Researcher: The target is antibiotic biosynthesis monooxygenase from a Porticoccaceae bacterium, and the binder is an antibody Fv.

Target sequence: MSDAVHWTLEVSVNDGQLSTFKDLLNEMVSSTRSEYDTLIYEWYFNEDESICIINERYRDSRAAMMHLQAFGSFAERFMAAVTPTSFIVLGNPSTEVRDGLSGLNPRYLKLESGFSR

Starting design: VH: EVQLQESGPSLVKPSQTLSLTCSVTGDSKTYYAWSWIRKFPGNKLEYMGYIELSGEPYYHPSLKSRISITRDTSKNQYYLQLNSVTTEDTATYYCASHPGEVWGAGTTVTVSS VL: DIVLTQSPATLSVTPGDSVSLSCRASQSIIDSLHWYQQKSHESPRLLIKYAKYRASGIPSRFSGSGSGTDFTLSINSVETEDFGMYFCQQNDDRSTTFGGGTKLEIK

Here is the predicted structure of the unmutated complex.
Amino acid sequence: MSDAVHWTLEVSVNDGQLSTFKDLLNEMVSSTRSEYDTLIYEWYFNEDESICIINERYRDSRAAMMHLQAFGSFAERFMAAVTPTSFIVLGNPSTEVRDGLSGLNPRYLKLESGFSR
Amino acid sequence: EVQLQESGPSLVKPSQTLSLTCSVTGDSKTYYAWSWIRKFPGNKLEYMGYIELSGEPYYHPSLKSRISITRDTSKNQYYLQLNSVTTEDTATYYCASHPGEVWGAGTTVTVSS
Amino acid sequence: DIVLTQSPATLSVTPGDSVSLSCRASQSIIDSLHWYQQKSHESPRLLIKYAKYRASGIPSRFSGSGSGTDFTLSINSVETEDFGMYFCQQNDDRSTTFGGGTKLEIK
Repeated sequence: MSDAVHWTLEVSVNDGQLSTFKDLLNEMVSSTRSEYDTLIYEWYFNEDESICIINERYRDSRAAMMHLQAFGSFAERFMAAVTPTSFIVLGNPSTEVRDGLSGLNPRYLKLESGFSR
Repeated sequence: EVQLQESGPSLVKPSQTLSLTCSVTGDSKTYYAWSWIRKFPGNKLEYMGYIELSGEPYYHPSLKSRISITRDTSKNQYYLQLNSVTTEDTATYYCASHPGEVWGAGTTVTVSS
Repeated sequence: DIVLTQSPATLSVTPGDSVSLSCRASQSIIDSLHWYQQKSHESPRLLIKYAKYRASGIPSRFSGSGSGTDFTLSINSVETEDFGMYFCQQNDDRSTTFGGGTKLEIK
């Protein structure tokens, strides 16, 4: 999967927003499950649920762009609930993907070696 | 708000190709694929296929030998071709945002001699 | 193909009744199940997405439940404007199958 695009977004949950954020993430997971070329979509909390890490993998840049379009309907609610703290993008995303992610100030890293099953 | 409108012939002869156009107007930027769906006499719905923003189509296996879905991004239009039609293809044809959040008004197509 | 079986085929009710419409999938579709209403001479209207989330503008008397293979659309206190066809749809796979429909008619 040399064309795969993978990213990890870390957010802090804004004060008083945890219940709203959990309801939102469940809706986003249901919506994203229908994206047939989104390969990984996992949400992780630390113990006090103040920090969430979202782990996402796309078959290629086309699949990533489809997710970014679908995310548009959630974006306002998402950004109201959390504050991004770290964003790491892995692979060789297209120019269109890079443009769509630029507002989150990502660090881009290329695959050196490895595999996924 | 987004609006969809189907256009094309209302009568097609057997063995001909049915060609329909879906015109999309308004704010469509949150929709990532567009589908064609038809309703037969007797109130049965059939999902025919969709096309992604990339131009990649999906066709239901029952139609894959006869169907083509294409697009013109400059016109924001999506096209259905169904080859070799029979009277069993008589239906109301809809375009919709995939999987079905926004629908066109539909266009009734009769296949008859 | 994933087959969706809706029951009953027809449901006759008096306004004010509460009703449940069933959709059963031939294999697990997790929560990838949507409900539509279609009134005479209208296009289908999305009611419920992902088994339980009401679409924008849908009255709270409509609710959805279920997961896996068994799904229910509930209408609390049916109104005369609610009669028509009701369809379930799955999009767990690309075939995006519809059920055969339930006709809700006012007795």

Where is the site?

Modeller: It spans helical target residues from Asp23 to Ser34, the Glu35 to Asp37 loop, and another helical stretch from Arg62 to Ala70. HC and LC mark the binder's heavy and light chains, each numbered sequentially. All structures and binding outcomes here come from computational prediction, not measurement.

Researcher: What does LC Y53N do in CDR-L2?

Modeller: It makes a far poorer predicted binder, so the starting design remains the incumbent, our running best. LC Tyr53 rests against target Glu27, and with asparagine there is no reliable placement of the complex. The ring's broad surface probably matters.

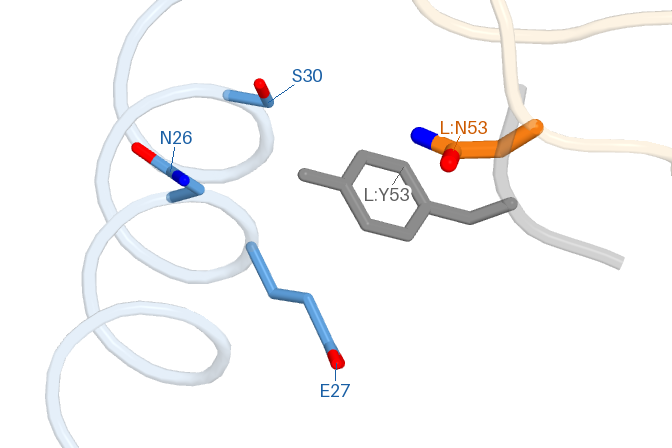
LC Y53N is shown with the old side chain gray, the new one orange, and target Asn26, Glu27 and Ser30 blue. The close-ups each come from a single predicted structure, whose polar contacts are dashed; only those that persist from model to model count as bonds in the text.

Researcher: And HC L53S in CDR-H2 with LC R94K in CDR-L3?

Modeller: This mutant is a far poorer predicted binder and is dropped. In the incumbent, HC Leu53 meets target Gln69, while LC Arg94 lies against target Tyr36 and forms a salt bridge with Asp37. The mutant's arrangement is uncertain, and either change could be responsible.

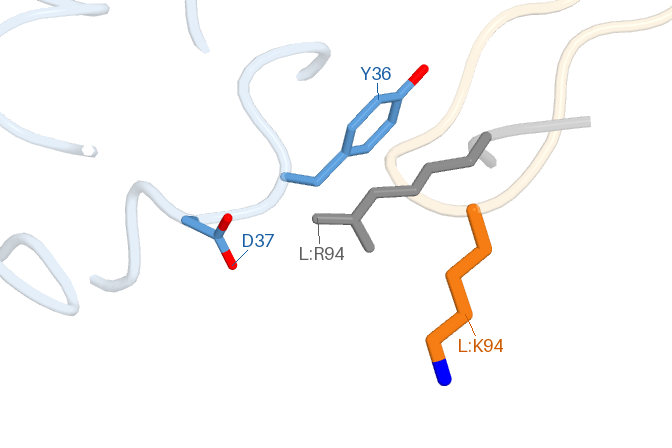
LC R94K is overlaid on the earlier pose beside target Tyr36 and Asp37.

Researcher: What about HC L53V/P99L, in CDR-H2 and CDR-H3?

Modeller: That is a better predicted binder and becomes the incumbent. The shorter valine only grazes target Gln69, and neither proline nor leucine at HC 99 consistently reaches the target. These contacts don't explain the gain.

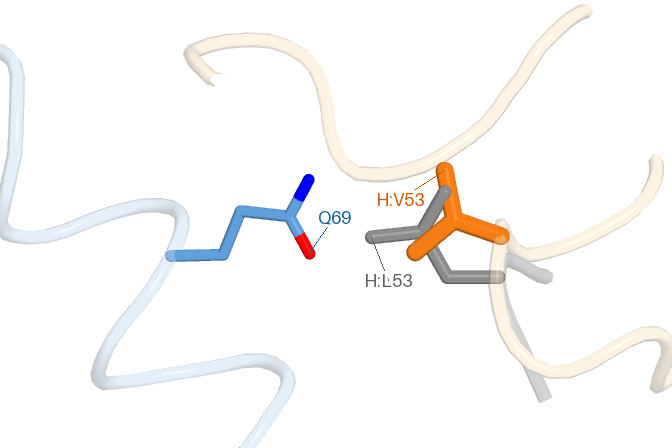
HC L53V appears beside target Gln69.

Researcher: How does HC H98L fare in CDR-H3?

Modeller: It is a comparable predicted binder, so the incumbent stays. Histidine's faint contact with target Tyr36 disappears, while LC Tyr50 gains a hydrogen bond to target Ser34. The histidine seems to contribute little directly.

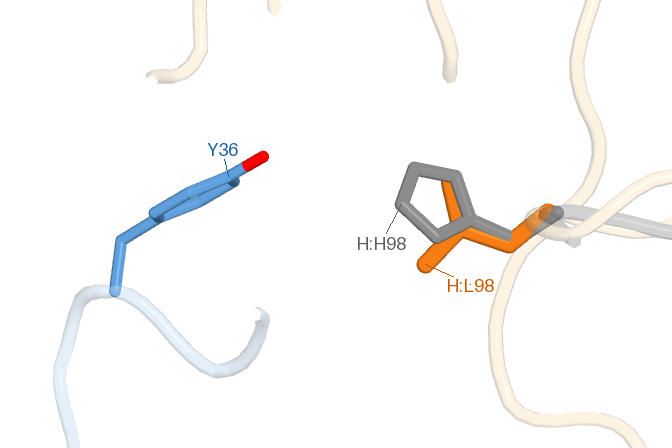
HC H98L is shown with target Tyr36.

Researcher: And LC D93F in CDR-L3?

Modeller: A far poorer predicted binder results, and aspartate stays. LC Asp93 has a backbone hydrogen bond with target Tyr36, whereas the mutant cannot be placed reliably. A bulky ring may disturb the loop's fit.

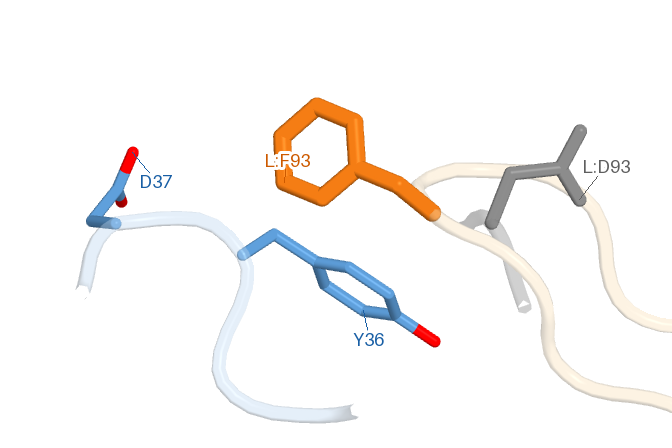
LC D93F is overlaid on the earlier pose near target Tyr36 and Asp37.

Researcher: What of LC N91F, in the same loop?

Modeller: It gives a better predicted binder and is carried forward. Phenylalanine keeps asparagine's backbone hydrogen bond with target Tyr36 and adds packing against target Ser34, which also gains a hydrogen bond from HC Tyr32. The ring plausibly fills space that asparagine leaves open.

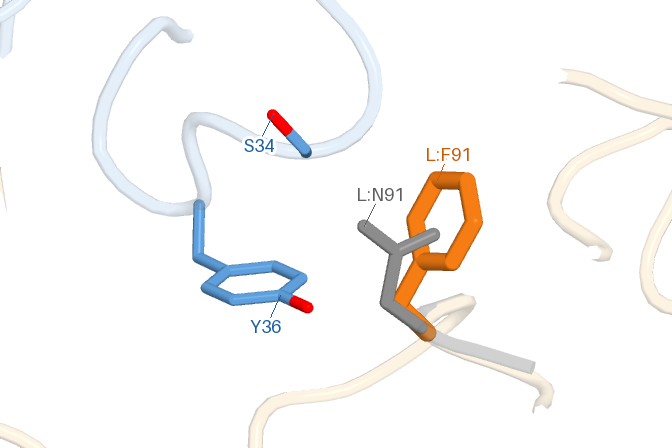
LC N91F appears with target Ser34 and Tyr36.

Researcher: How about HC T30L in CDR-H1 with LC I30Q in CDR-L1?

Modeller: The pair makes a far poorer predicted binder and is discarded. HC Thr30 touches target Gly72 and Ser73, but leucine keeps only Gly72. LC Gln30 preserves isoleucine's packing against target Arg33 and adds a hydrogen bond. An added bond thus guarantees nothing, though neither change can be blamed alone.

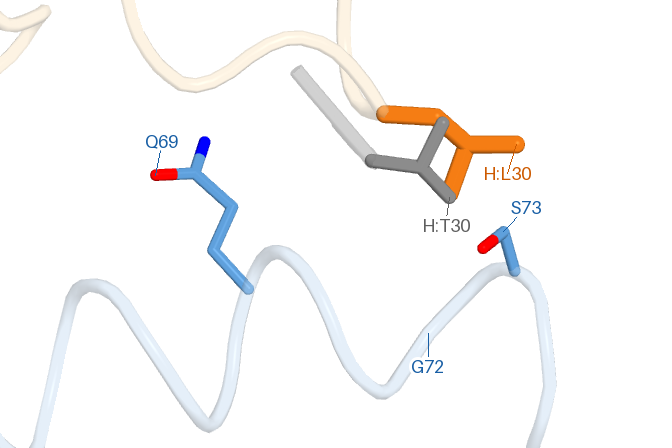
HC T30L is shown near target Gln69, Gly72 and Ser73.

Researcher: And HC Y32L/E52W, across CDR-H1 and CDR-H2?

Modeller: This is a far poorer predicted binder, so the incumbent holds. HC Tyr32 hydrogen-bonds to target Ser34 and covers Met66 and Ala70. HC Glu52 pairs with target Arg62 and touches Met66, though it sits near the like-charged Asp37. The mutant has no dependable pose. Losing the tyrosine or the salt bridge, or adding tryptophan's bulk, may outweigh any relief from repulsion.

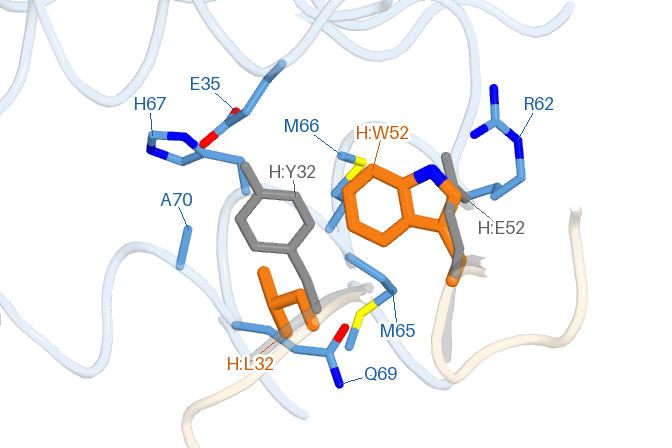
HC Y32L/E52W is overlaid on the earlier pose among target residues including Arg62, Met66 and Ala70.

Researcher: What happens with HC A33L in CDR-H1 and LC D92H in CDR-L3?

Modeller: They yield a better predicted binder, the new incumbent. Alanine has no lasting target contact, whereas leucine reaches target Met66, a suitable hydrophobic partner. Histidine gives up aspartate's salt bridge with target Arg33 and just brushes Tyr36, and HC Thr30 loses target Gly72 and Ser73. The new packing may outweigh those losses, but neither change is tested alone.

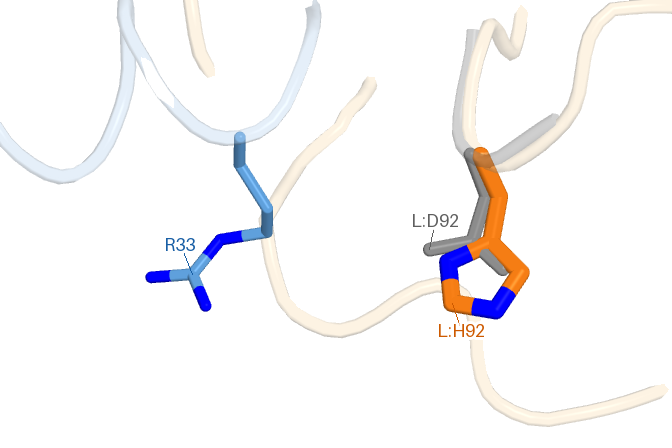
LC D92H appears beside target Arg33.

Researcher: And HC H98V with LC Y53H?

Modeller: That mutant is a far poorer predicted binder and is set aside. In the incumbent, HC His98 only skims target Ser34, while LC Tyr53 lies against target Glu27 and hydrogen-bonds to its backbone. The mutant's pose is unreliable, but those contacts make the tyrosine's loss the likelier cause.

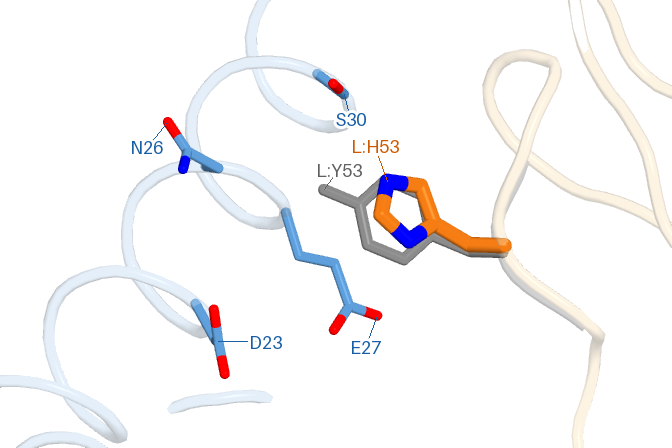
LC Y53H is overlaid on the earlier pose near target Asp23, Asn26, Glu27 and Ser30.

Researcher: What about HC S54W in CDR-H2 with LC D93V?

Modeller: It is a poorer predicted binder, and neither change is kept. Serine hardly reaches target Arg62, whereas tryptophan lies against Arg62 and Met65. Valine retains the backbone hydrogen bond with target Tyr36. The contacts leave the decline unexplained.

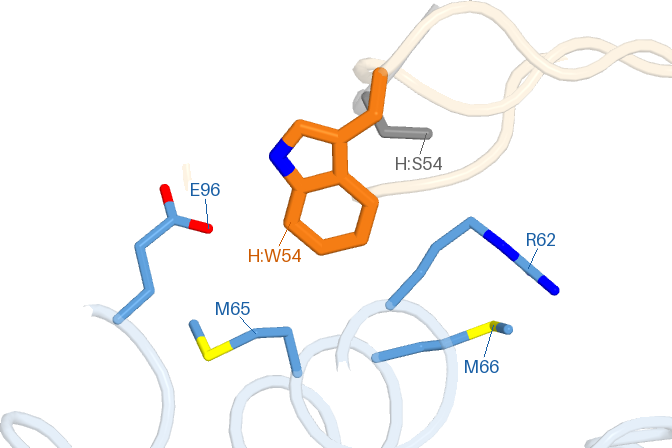
HC S54W is shown with target Arg62, Met65, Met66 and Glu96.

Researcher: And LC Y53H by itself?

Modeller: Alone it makes a far poorer predicted binder, so tyrosine stays. The complex again lacks a trustworthy arrangement, with no need for HC H98V. Histidine, like asparagine, presumably cannot match tyrosine's surface and reach at target Glu27.

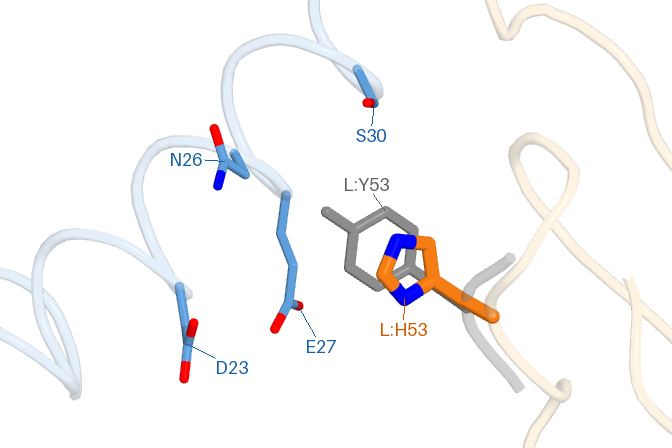
LC Y53H appears with target Asp23, Asn26, Glu27 and Ser30.

Researcher: How does HC S54H fare with LC Y50F in CDR-L2?

Modeller: As a predicted binder it is about level with the incumbent, which stays. Histidine, like serine, grazes target Arg62, and it also brushes Glu96. Phenylalanine keeps tyrosine's packing against target Ser30 and Ser31, suggesting the hydroxyl is dispensable, although LC Phe91 loses its packing with target Ser34.

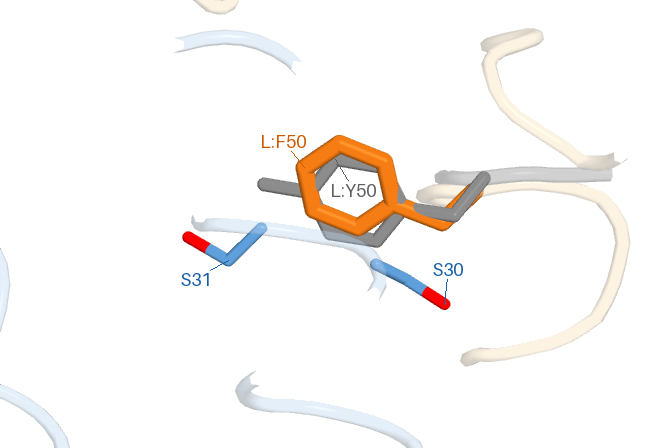
LC Y50F is shown beside target Ser30 and Ser31.

Researcher: What of HC Y32I with LC F91W?

Modeller: Together they give a far poorer predicted binder and are dropped. Isoleucine keeps tyrosine's current contacts with target Met66, Gln69 and Ala70. Tryptophan scarcely meets target Ser34, and the backbone hydrogen bonds from LC 91 and LC Asp93 to target Tyr36 vanish. HC Leu33 also loses target Met66. The larger ring may displace CDR-L3, though its effect isn't isolated.

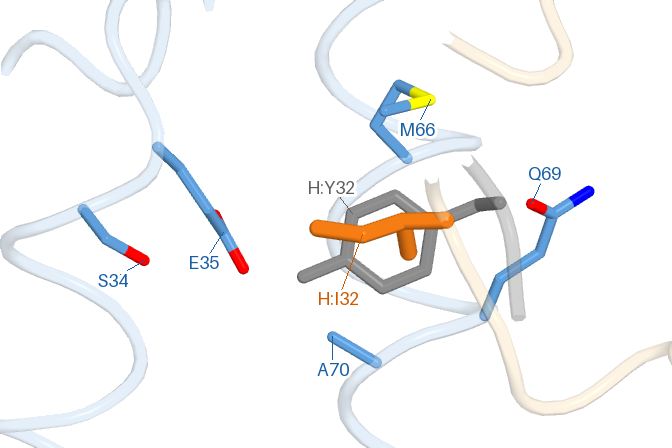
HC Y32I appears among target Ser34, Glu35, Met66, Gln69 and Ala70.

Researcher: And LC Y50L/F91Y?

Modeller: This is a far poorer predicted binder, leaving the incumbent in place. Leucine removes the ring over target Ser30 and Ser31, while tyrosine adds a hydroxyl to the ring beside target Ser34. Either could spoil the fit, and the mutant's pose is too uncertain to say which.

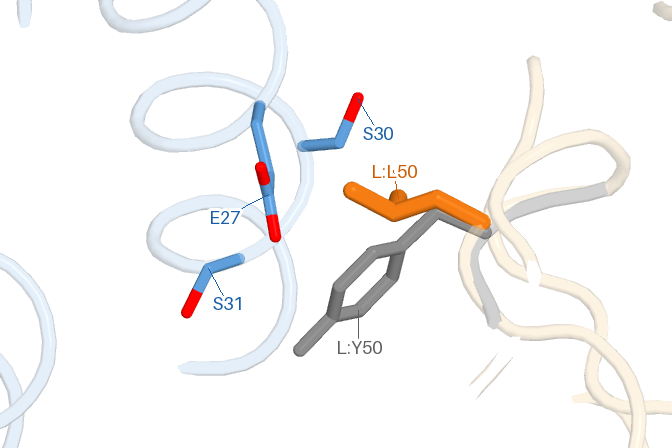
LC Y50L is overlaid on the earlier pose near target Glu27, Ser30 and Ser31.

Researcher: Which design is best overall?

Modeller: The incumbent, carrying HC A33L/L53V/P99L and LC N91F/D92H. It is a far better predicted binder than the start, with moderate confidence in its interface.

Final design: VH: EVQLQESGPSLVKPSQTLSLTCSVTGDSKTYYLWSWIRKFPGNKLEYMGYIEVSGEPYYHPSLKSRISITRDTSKNQYYLQLNSVTTEDTATYYCASHLGEVWGAGTTVTVSS VL: DIVLTQSPATLSVTPGDSVSLSCRASQSIIDSLHWYQQKSHESPRLLIKYAKYRASGIPSRFSGSGSGTDFTLSINSVETEDFGMYFCQQFHDRSTTFGGGTKLEIK

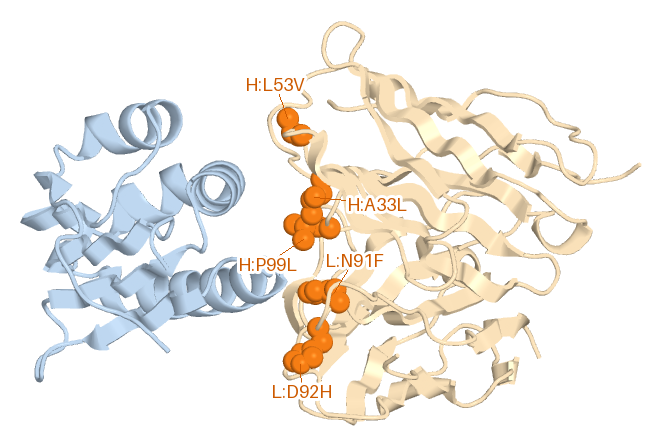
The whole final complex shows the target pale blue, the binder pale orange, and side chains differing from the start as orange spheres.

Researcher: What does this target want from a binder?

Modeller: The predictions favor aromatic rings along the first helix: LC Tyr53 at target Glu27, tyrosine or phenylalanine at LC 50 over target Ser30 and Ser31, and LC Phe91 at target Ser34. They also favor keeping the backbone hydrogen bonds of LC Phe91 and Asp93 with target Tyr36, and covering target Met66 with HC Tyr32 and Leu33.

Complementary charges accompany that packing, though none is tested alone: LC Lys49 with target Glu27, LC Asp31 with target Arg33, LC Arg94 with target Asp37, and HC Glu52 and Glu56 with target Arg62.

The predictions argue most clearly against smaller polar residues at LC 53 and phenylalanine at LC 93. Paired changes also cast doubt on enlarging LC Phe91 or replacing HC Tyr32 or LC Tyr50 with aliphatic side chains.